The target is a DUF4125 domain-containing protein from Peptoniphilus.

Target sequence: MKFDSTSKKRDETLKKIVISEWKFFTNVNNLGKRAFCQDDSFTFIYSRLCYWNIYNDIILTSYLNDLISAKKDNRNLITEKYAYMMQYTDPKYFSKIKNNLPYISKDKDILVNSIMAIYLAWEEDIRKNNPEILDNKRDLYNSTNSTANTSIEYYFKGELYSYSETTLKLISKYYISAYQKGINLVEKNLKFLKDK

Starting binder sequence: MDISNMTEEEQLEAQVDKLLRIIKRLQSGSSSDSEDDRREVVSPFRKSLRRIVRELESSDGSPMEAIILFPFIFDLIIILYLLENN

A model of the two together, with the target as the first chain:
């Protein structure tokens, strides 16, 4: 069990993460038009806190360092996340920001694909336990219905490509451990969104 | 948020502190505080997500518009879950 000072340090790390991400997010250039969500700090911060809260402290510290390094290098990690998401669906926007993106090493690709395999297994388990999802928004969420270009797969791949290799190694180890223990981290995240 | 006497940065920090406390209470499963937390935070959050879904659905169906309209949401499975469970 962690002491209270460790929990306080974790909270400060989480706060620094989501505030830094918010500042990046509100400055993302959407081809000249702001999305309404770029003015909604509440929705952004809550969703990001729910996401990051599922991770252990060493991952959080590693990601905070990624954000700090990006800022020092005049990079915007949220822009990079969306660029990786959009490379197949908006190549025009991708070409405007392509030169600011780090190259994706072979090792990074291997890490991302390893994490994605576990994520997709968790997503499939959720869909099996909630069959109504298949009936209502099949094309939007059904990664087995099409290519690796589905919006769900694009969003999370883009997220992962924005992380450093160090952070990806830590996440990969964490995902493997959770999977072996029967813990579904996607499901754990969803519990913060239930009304009841 | 009733934080009218604070700087913009102080308002963000207070918002994060409040939301962190709410997440921790939801994790612990406290029944009375959880009811207030759901009303104050989760219900408005779900309302904002439903608005995002409505705007995605009102587009001409272009996958590019869907991605652009929803660039900060990191996991569309949450959106799909909310659609199914209203």
């Amino acid at each position: 069990m962690k002491f209270d000072s460790t929990s306080k340090k974790r909270d400060e790390t989480l706060k620094k993460i989501v505030i830094s991400e918010w500042k990046f997010f509100t400055n993302v250039n959407n081809l000249g038009k702001r999305a309404f969500c770029q003015d909604d700090s509440f929705t952004f911060i809550y969703s990001r806190l729910c996401y990051w809260n599922i991770y252990n402290d060493i991952i959080l510290t590693s990601y905070l360092n990624d954000l700090i390094s990006a800022k020092k290098d005049n990079r915007n990690l949220i822009t990079e996340k969306y660029a990786y998401m959009m490379q197949y669906t908006d190549p025009k926007y991708f070409s405007k920001i392509k030169n600011n993106l780090p190259y994706i090493s072979k090792d990074k690709d291997i890490l991302v694909n390893s994490i994605m395999a576990i994520y997709l297994a968790w997503e499939e388990d959720i869909r099996k336990n909630n069959p109504e999802i298949l009936d209502n928004k099949r094309d939007l969420y059904n990664s087995t219905n099409s290519t690796a270009n589905t919006s769900i797969e694009y969003y999370f791949k883009g997220e992962l490509y924005s992380y450093s290799e160090t952070t990806l190694k830590l996440i990969s180890k964490y995902y493997i451990s959770a999977y072996q223990k029967g813990i579904n981290l996607v499901e754990k995240n969803l519990k913060f969104l239930k009304d009841k | 948020m009733d934080i009218s006497n604070m700087t913009e940065e102080e308002q963000l920090e207070a918002q994060v502190d409040k939301l962190l406390r709410i997440i921790k209470r939801l994790q612990s499963g406290s029944s009375s505080d959880s009811e207030d937390d759901r009303r104050e935070v989760v219900s408005p959050f779900r309302k904002s997500l439903r608005r995002i879904v409505r705007e995605l659905e009102s587009s001409d169906g272009s996958p590019m518009e869907a991605i652009i309209l929803f660039p900060f949401i990191f996991d569309l499975i949450i959106i799909l879950y909310l659609l199914e469970n209203n």

All structures and changes in binding described here were predicted by computer, and none was measured in the lab.

## Step 1: R46K/F72L

R46K/F72L was predicted to render the binder about as potent as the starting design, which remained the working design. Lys46 kept arginine's salt bridge to the target's Asp195 but lost its hydrogen bond to the Leu193 backbone. In the binder's third helix, Phe72 had nestled among the target's Phe25, Cys37, Thr43 and Phe44, whereas the smaller leucine reached only Phe44.

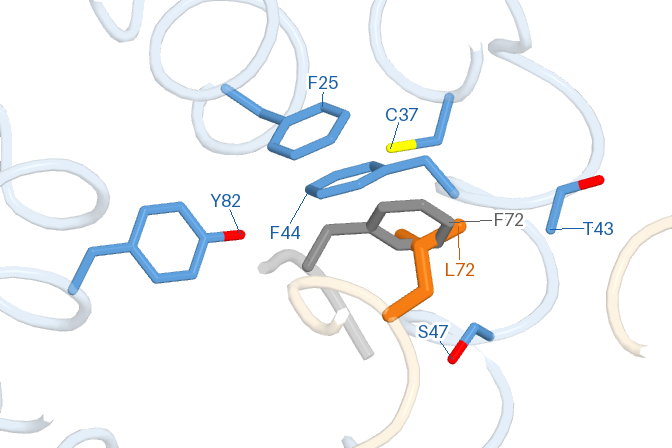
F72L is shown near Phe25, Cys37, Thr43 and Phe44, with the old side chain gray, the new one orange and target residues blue. These views use one predicted model apiece and draw its polar contacts as dashes; the text counts only contacts that most of the models share.

## Step 2: E13Y/E84T

E13Y/E84T: no real change in predicted binding. In the binder's first helix, Tyr13 kept glutamate's contact with the target's Ile19 but left Lys15. Thr84 traded the target's Ile133 and a hydrogen bond to Asn136 for contact with Glu132. Neither glutamate seemed essential.

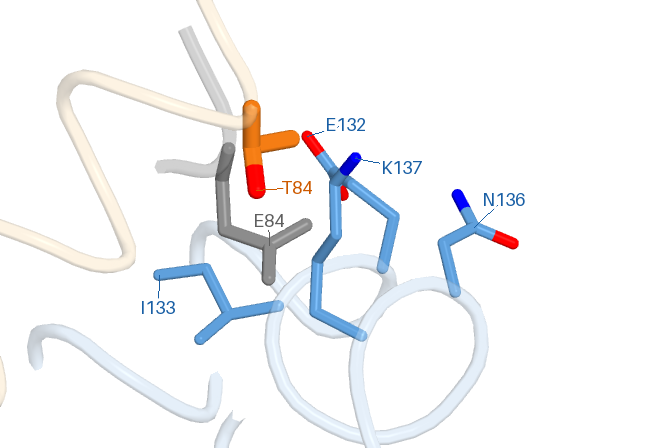
E84T is shown beside the target's Glu132, Ile133 and Asn136.

## Step 3: R51K/F72Q

Introducing R51K/F72Q lowered the predicted affinity. Lys51, like arginine, lay against the target's Phe36, but Gln72 retained only Cys37 of phenylalanine's partners, and the binder shifted. Since leucine had been tolerated, a polar amide may have suited this largely hydrophobic pocket poorly, though R51K could also have contributed.

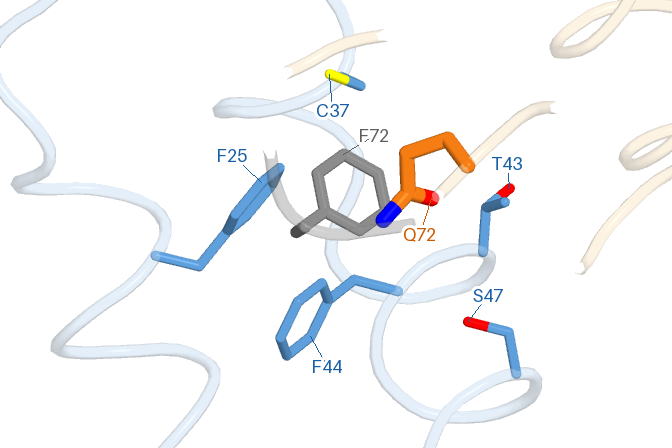
F72Q is shown near the target's Phe25, Cys37 and Phe44, with the old binder laid onto the new pose.

## Step 4: E13F/E57D

E13F/E57D left the modelled hold on the target much as it was. Phe13, like tyrosine earlier, touched only the target's Ile19. The shorter Asp57 lost glutamate's salt bridge to the target's Lys137, suggesting that this charge pair mattered little.

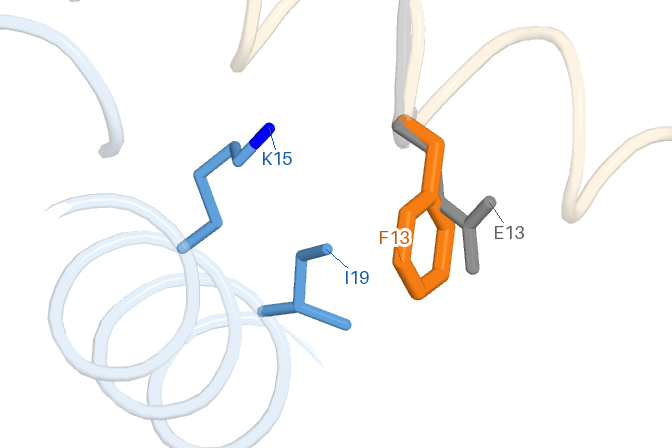
E13F is shown beside the target's Lys15 and Ile19.

## Step 5: I68V/L82F

The predicted affinity of the I68V/L82F variant came out about even with the working design. Val68 preserved isoleucine's contact with the target's Asn30. Leu82 had only grazed the target's Leu193, while phenylalanine rested against both Leu193 and Lys194, yet the extra contact brought no evident benefit.

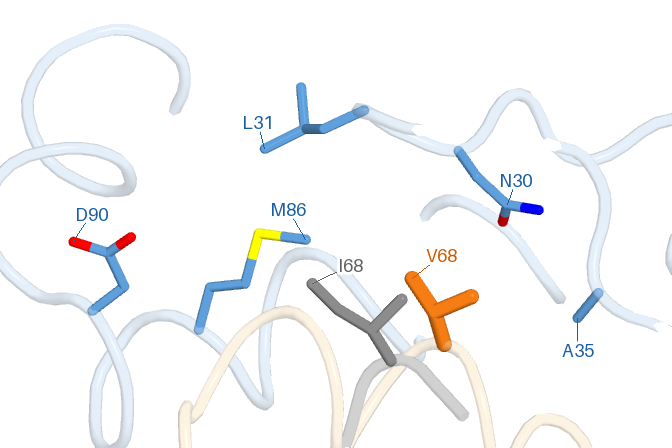
I68V is shown near the target's Asn30, Leu31 and Ala35.

## Step 6: E13L/P44H

E13L/P44H was predicted to make the binder more potent, and this variant became the working design. In the second helix, His44 kept proline's contact with the target's Phe42 and added a hydrogen bond to Asp40, which proline cannot donate. The binder shifted, and its Ser48 also bonded to Asp40. Leu13 touched only the target's Ile19, as tyrosine and phenylalanine had without benefit, so histidine seemed the likelier contributor, though it was never tested alone.

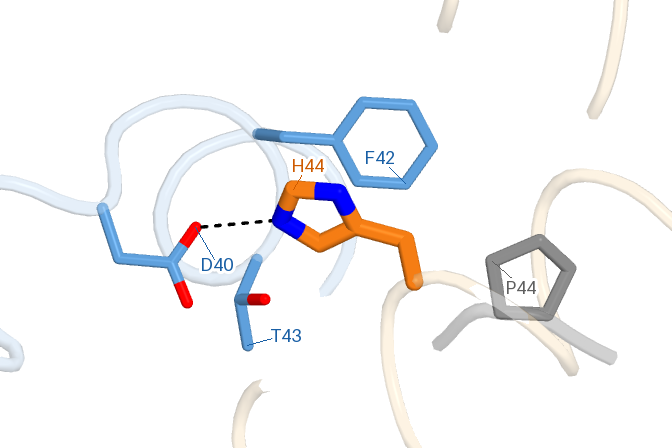
P44H is shown beside the target's Asp40, Phe42 and Thr43.

## Step 7: F45W/F70I

F45W/F70I: a worse binder in the prediction. Phe45 had fitted against the target's Phe42, Thr43 and Tyr46; the bulkier tryptophan kept only Tyr46 and reached Leu193. Position 70 moved from the target's Thr144, Asn145 and Tyr155 to Phe25, Ile78, Tyr82 and Met85, with a backbone hydrogen bond to Arg48. The binder's His44 lost its bond to Asp40 in this altered pose, and either change could have been responsible.

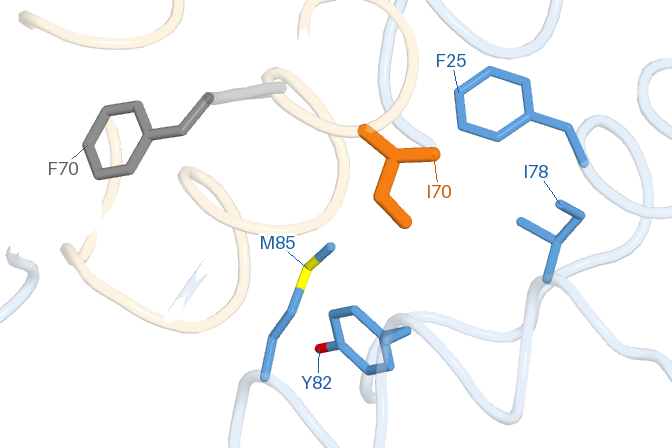
F70I is shown near the target's Phe25, Ile78, Tyr82 and Met85, with the old binder laid onto the new pose.

## Step 8: D17Y/S48Y/L76K

Introducing D17Y/S48Y/L76K reduced the computed affinity. Tyr17 forfeited aspartate's salt bridge to the target's Lys15. Tyr48 leaned on the target's Phe36, Cys37 and Thr43 but lacked serine's hydrogen bonds to Asp40 and Thr43, and the binder's His44 also let go of Asp40. Lys76 stayed against the target's Thr43 and gained a bond to Ser47, apparently too little to compensate.

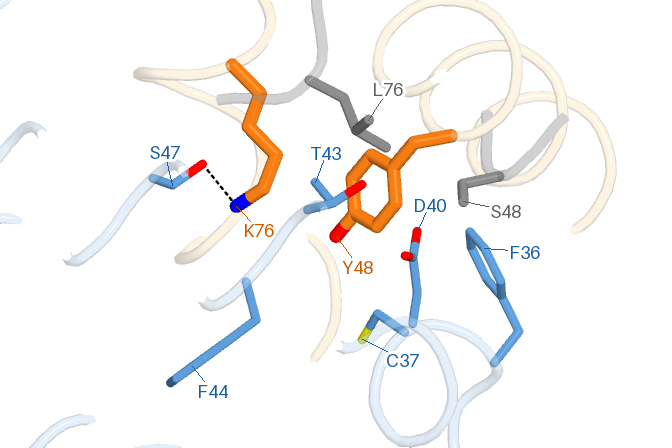
S48Y and L76K are shown near the target's Phe36, Asp40, Thr43 and Ser47.

## Step 9: I68M/F74M

I68M/F74M left the predicted hold tighter, and both changes joined the working design. Ile68 had touched the target's Phe25, Asn30 and Tyr82; the longer, flexible methionine also reached Val28 and Gln38. Nearby, the binder's Ser62 gained a hydrogen bond to Asn30. Met74 kept the target's Lys137 and Leu140 but gave up Tyr141, Ile152 and Tyr155. A better fit at position 68 was a plausible explanation, although the changes were not separated.

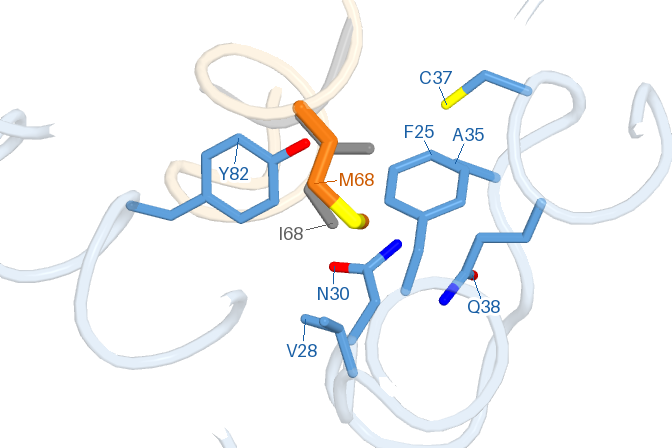
I68M is shown among the target's Phe25, Val28, Asn30, Gln38 and Tyr82.

## Step 10: R51K/L83A

The R51K/L83A variant came out behind the working design in predicted affinity. Lys51 still met the target's Phe36, and Ala83 lost only leucine's faint contact with the target's Leu193, so these contacts explained little. Both variants carrying R51K had fared worse, perhaps because arginine's flat guanidinium group better suits an aromatic ring, but each carried another change.

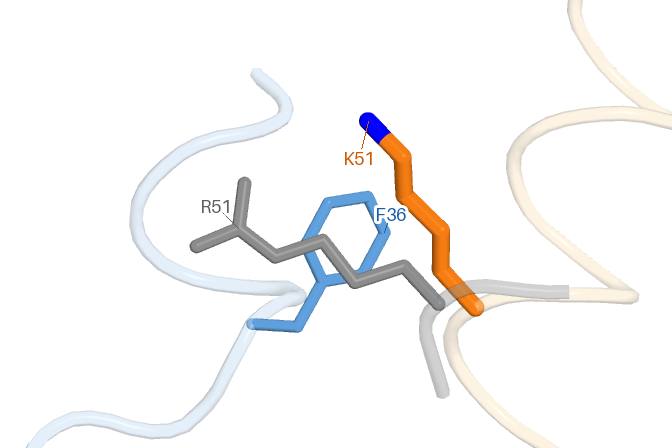
R51K is shown beside the target's Phe36.

## Step 11: E9K/M74G

E9K/M74G was expected to leave the binder about equally potent. Reversing the charge at position 9 removed the salt bridge to the target's Lys23. Gly74 lost the target's Lys137 and scarcely brushed Leu140. Neither original side chain seemed to contribute much, which fitted the idea that Met68 had driven the earlier gain.

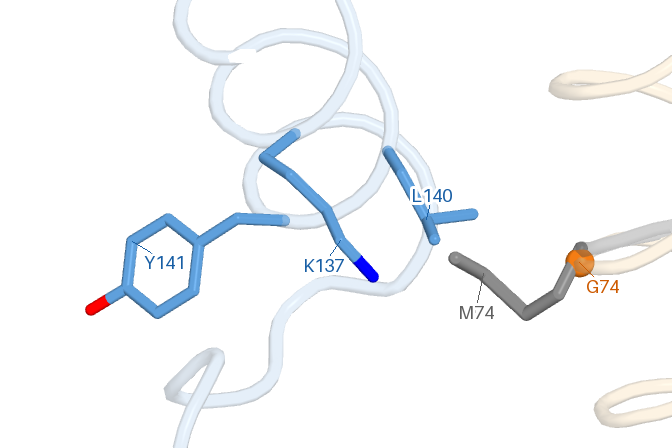
M74G is shown near the target's Lys137, Leu140 and Tyr141.

## Step 12: L20F/L26M/I67M

L20F/L26M/I67M: essentially unchanged binding, as modelled. Phe20 added the target's Leu14 to leucine's partners Asp11, Lys15 and Leu49, while position 26 stayed at the fringe of the interface. Met67 added the target's Tyr155 to Tyr82, Met85, Met86 and Thr89. The original hydrophobic side chains may already have covered these surfaces adequately.

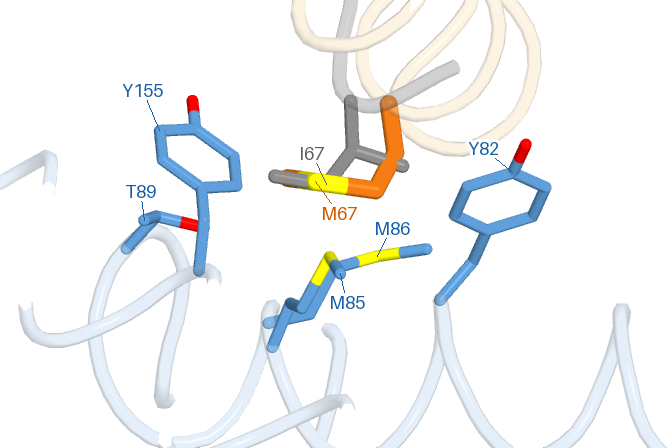
I67M is shown among the target's Tyr82, Met85, Met86, Thr89 and Tyr155.

## Step 13: S48Y/L69M

Introducing S48Y/L69M weakened the predicted affinity. Met69 touched the target's Cys37 just as leucine had. Tyr48 spread over the target's Phe36, Cys37, Asp40 and Thr43, again without serine's hydrogen bonds. Together with step 8, this suggested that a small, well-placed hydroxyl was worth more here than a broad ring.

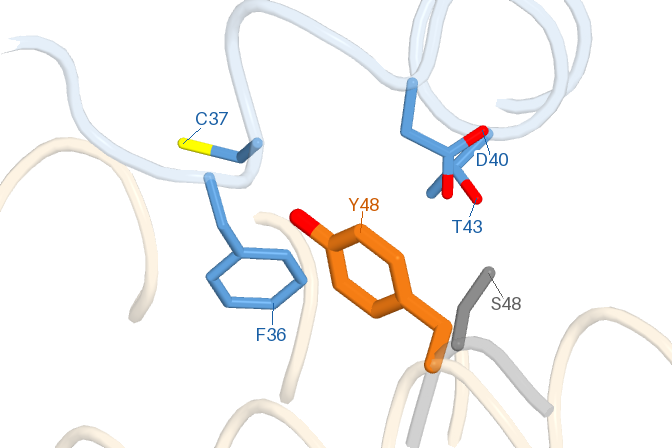
S48Y is shown beside the target's Phe36, Cys37, Asp40 and Thr43.

## Step 14: Q27F/H44Y

Q27F/H44Y loosened the computed hold relative to the working design. Phe27 met the target's Phe192 as glutamine had, and Tyr44 reproduced histidine's bond to Asp40 and contact with Phe42. The direct contacts therefore gave no explanation. The binder's Ser48 did lose its bond to the target's Thr43, possibly because the larger ring nearby disturbed it.

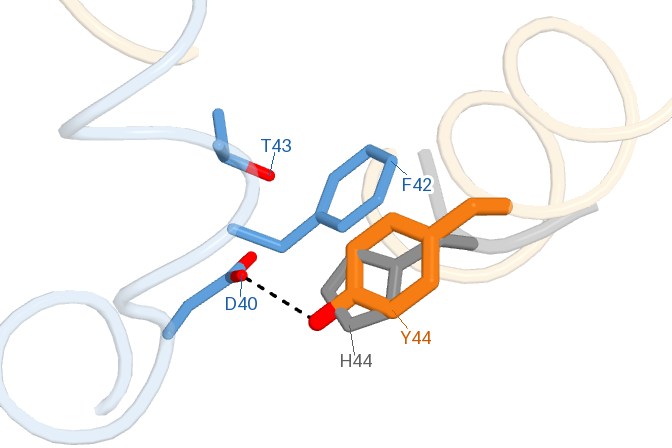
H44Y is shown beside the target's Asp40, Phe42 and Thr43.

## Step 15: F70R/M74N/I77N

The predicted affinity of the F70R/M74N/I77N variant came out ahead, making it the working design. In the third helix, Phe70 had touched the target's Tyr141 and Tyr155, Met74 its Lys137 and Leu140, and Ile77 its Leu140. Their polar replacements only skimmed the target, around Tyr155, Ile152 and Asn136. No new contact accounted for the gain; perhaps this side of the helix was better left facing water.

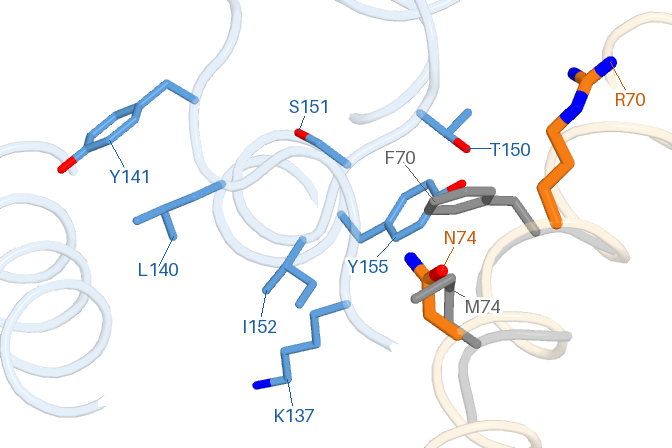
M74N and F70R are shown near the target's Lys137, Leu140, Tyr141, Ile152 and Tyr155.

## Step 16: P63F/R70W

P63F/R70W was predicted to render the binder less potent. Pro63 had sat against the target's Asp90 and Tyr93; phenylalanine kept Asp90 but exchanged Tyr93 for Met86 and Thr89. Trp70 went from arginine's glancing contact to resting on the target's Asn149 and Tyr155 and bonding to the Ala148 backbone. However, the binder's Met64 and Met68 lost the target's Val28 and Asn30, respectively, so the added bulk may have unsettled the helix.

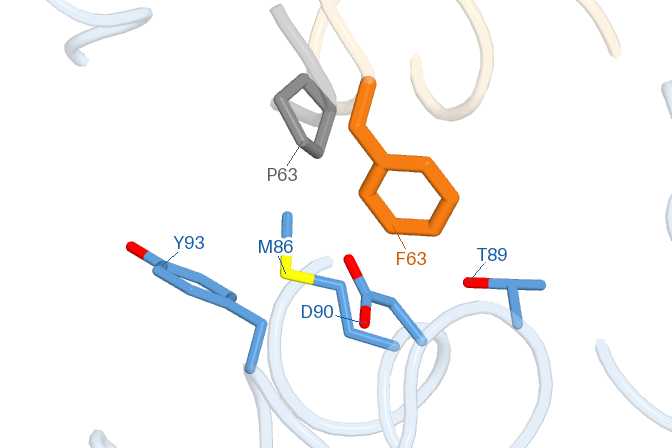
P63F is shown near the target's Met86, Thr89, Asp90 and Tyr93.

## Step 17: L20I/Q27R

L20I/Q27R: no appreciable change in predicted binding, so neither change was kept. Ile20 retained the target's Lys15 and Leu49 but lost Asp11. Arg27 lay against the target's Phe192 like glutamine, and its charge found no partner.

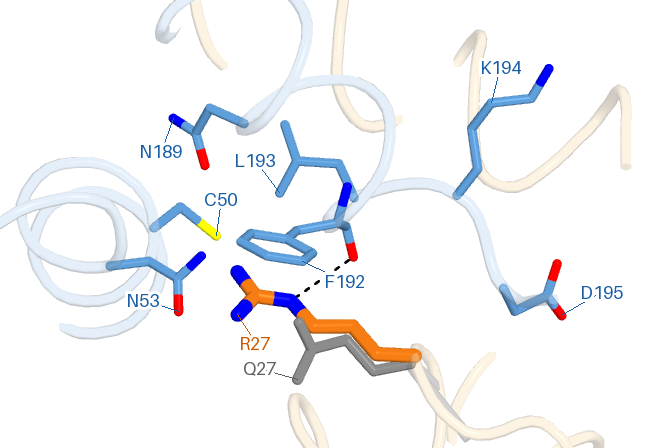
Q27R is shown near the target's Asn53, Phe192 and Asp195.

## What the predictions favor

The best design came from step 15 and carried E13L/P44H/I68M/F70R/F74N/I77N relative to the start. It was predicted to bind far better than the starting design, with a confidently modelled interface.

Final binder sequence: MDISNMTEEEQLLAQVDKLLRIIKRLQSGSSSDSEDDRREVVSHFRKSLRRIVRELESSDGSPMEAIMLRPFINDLNIILYLLENN

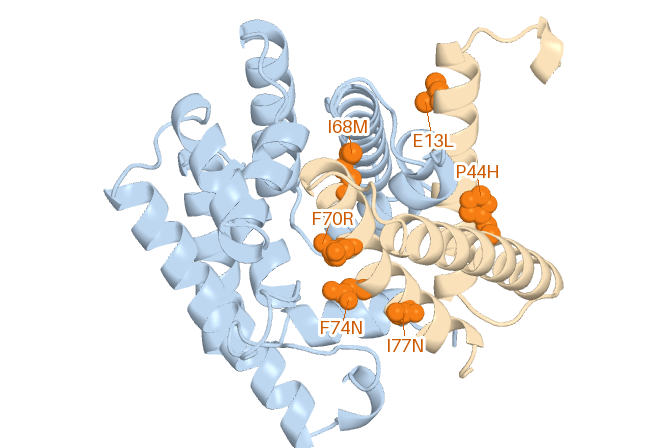
The final complex is shown with the target pale blue, the binder pale orange and side chains that differ from the start as orange spheres.

The predictions favored a hydrophobic footing in which the binder's Val16, Leu19, Ile23 and Phe45 covered the target's Phe42, Ile45, Tyr46 and Leu49, although of these binder residues only Phe45 was varied. In the third helix, they favored methionine at 68, reaching the target's Phe25, Val28 and Tyr82, with isoleucine or methionine at 67 and phenylalanine or leucine at 72. The target's Asp40 and Thr43 were best served by compact hydrogen-bonding side chains, the binder's His44 and Ser48. Polar residues suited binder positions 70, 74 and 77, while the salt bridges from 9 and 57 appeared dispensable.

Because changes always came in groups, the warnings remain inferences. The predictions argued against tyrosine at binder position 48 and, more tentatively, against larger rings at 44, 45 and 63, glutamine at 72 and lysine at 51. Extra contact alone was no reliable route to tighter predicted binding.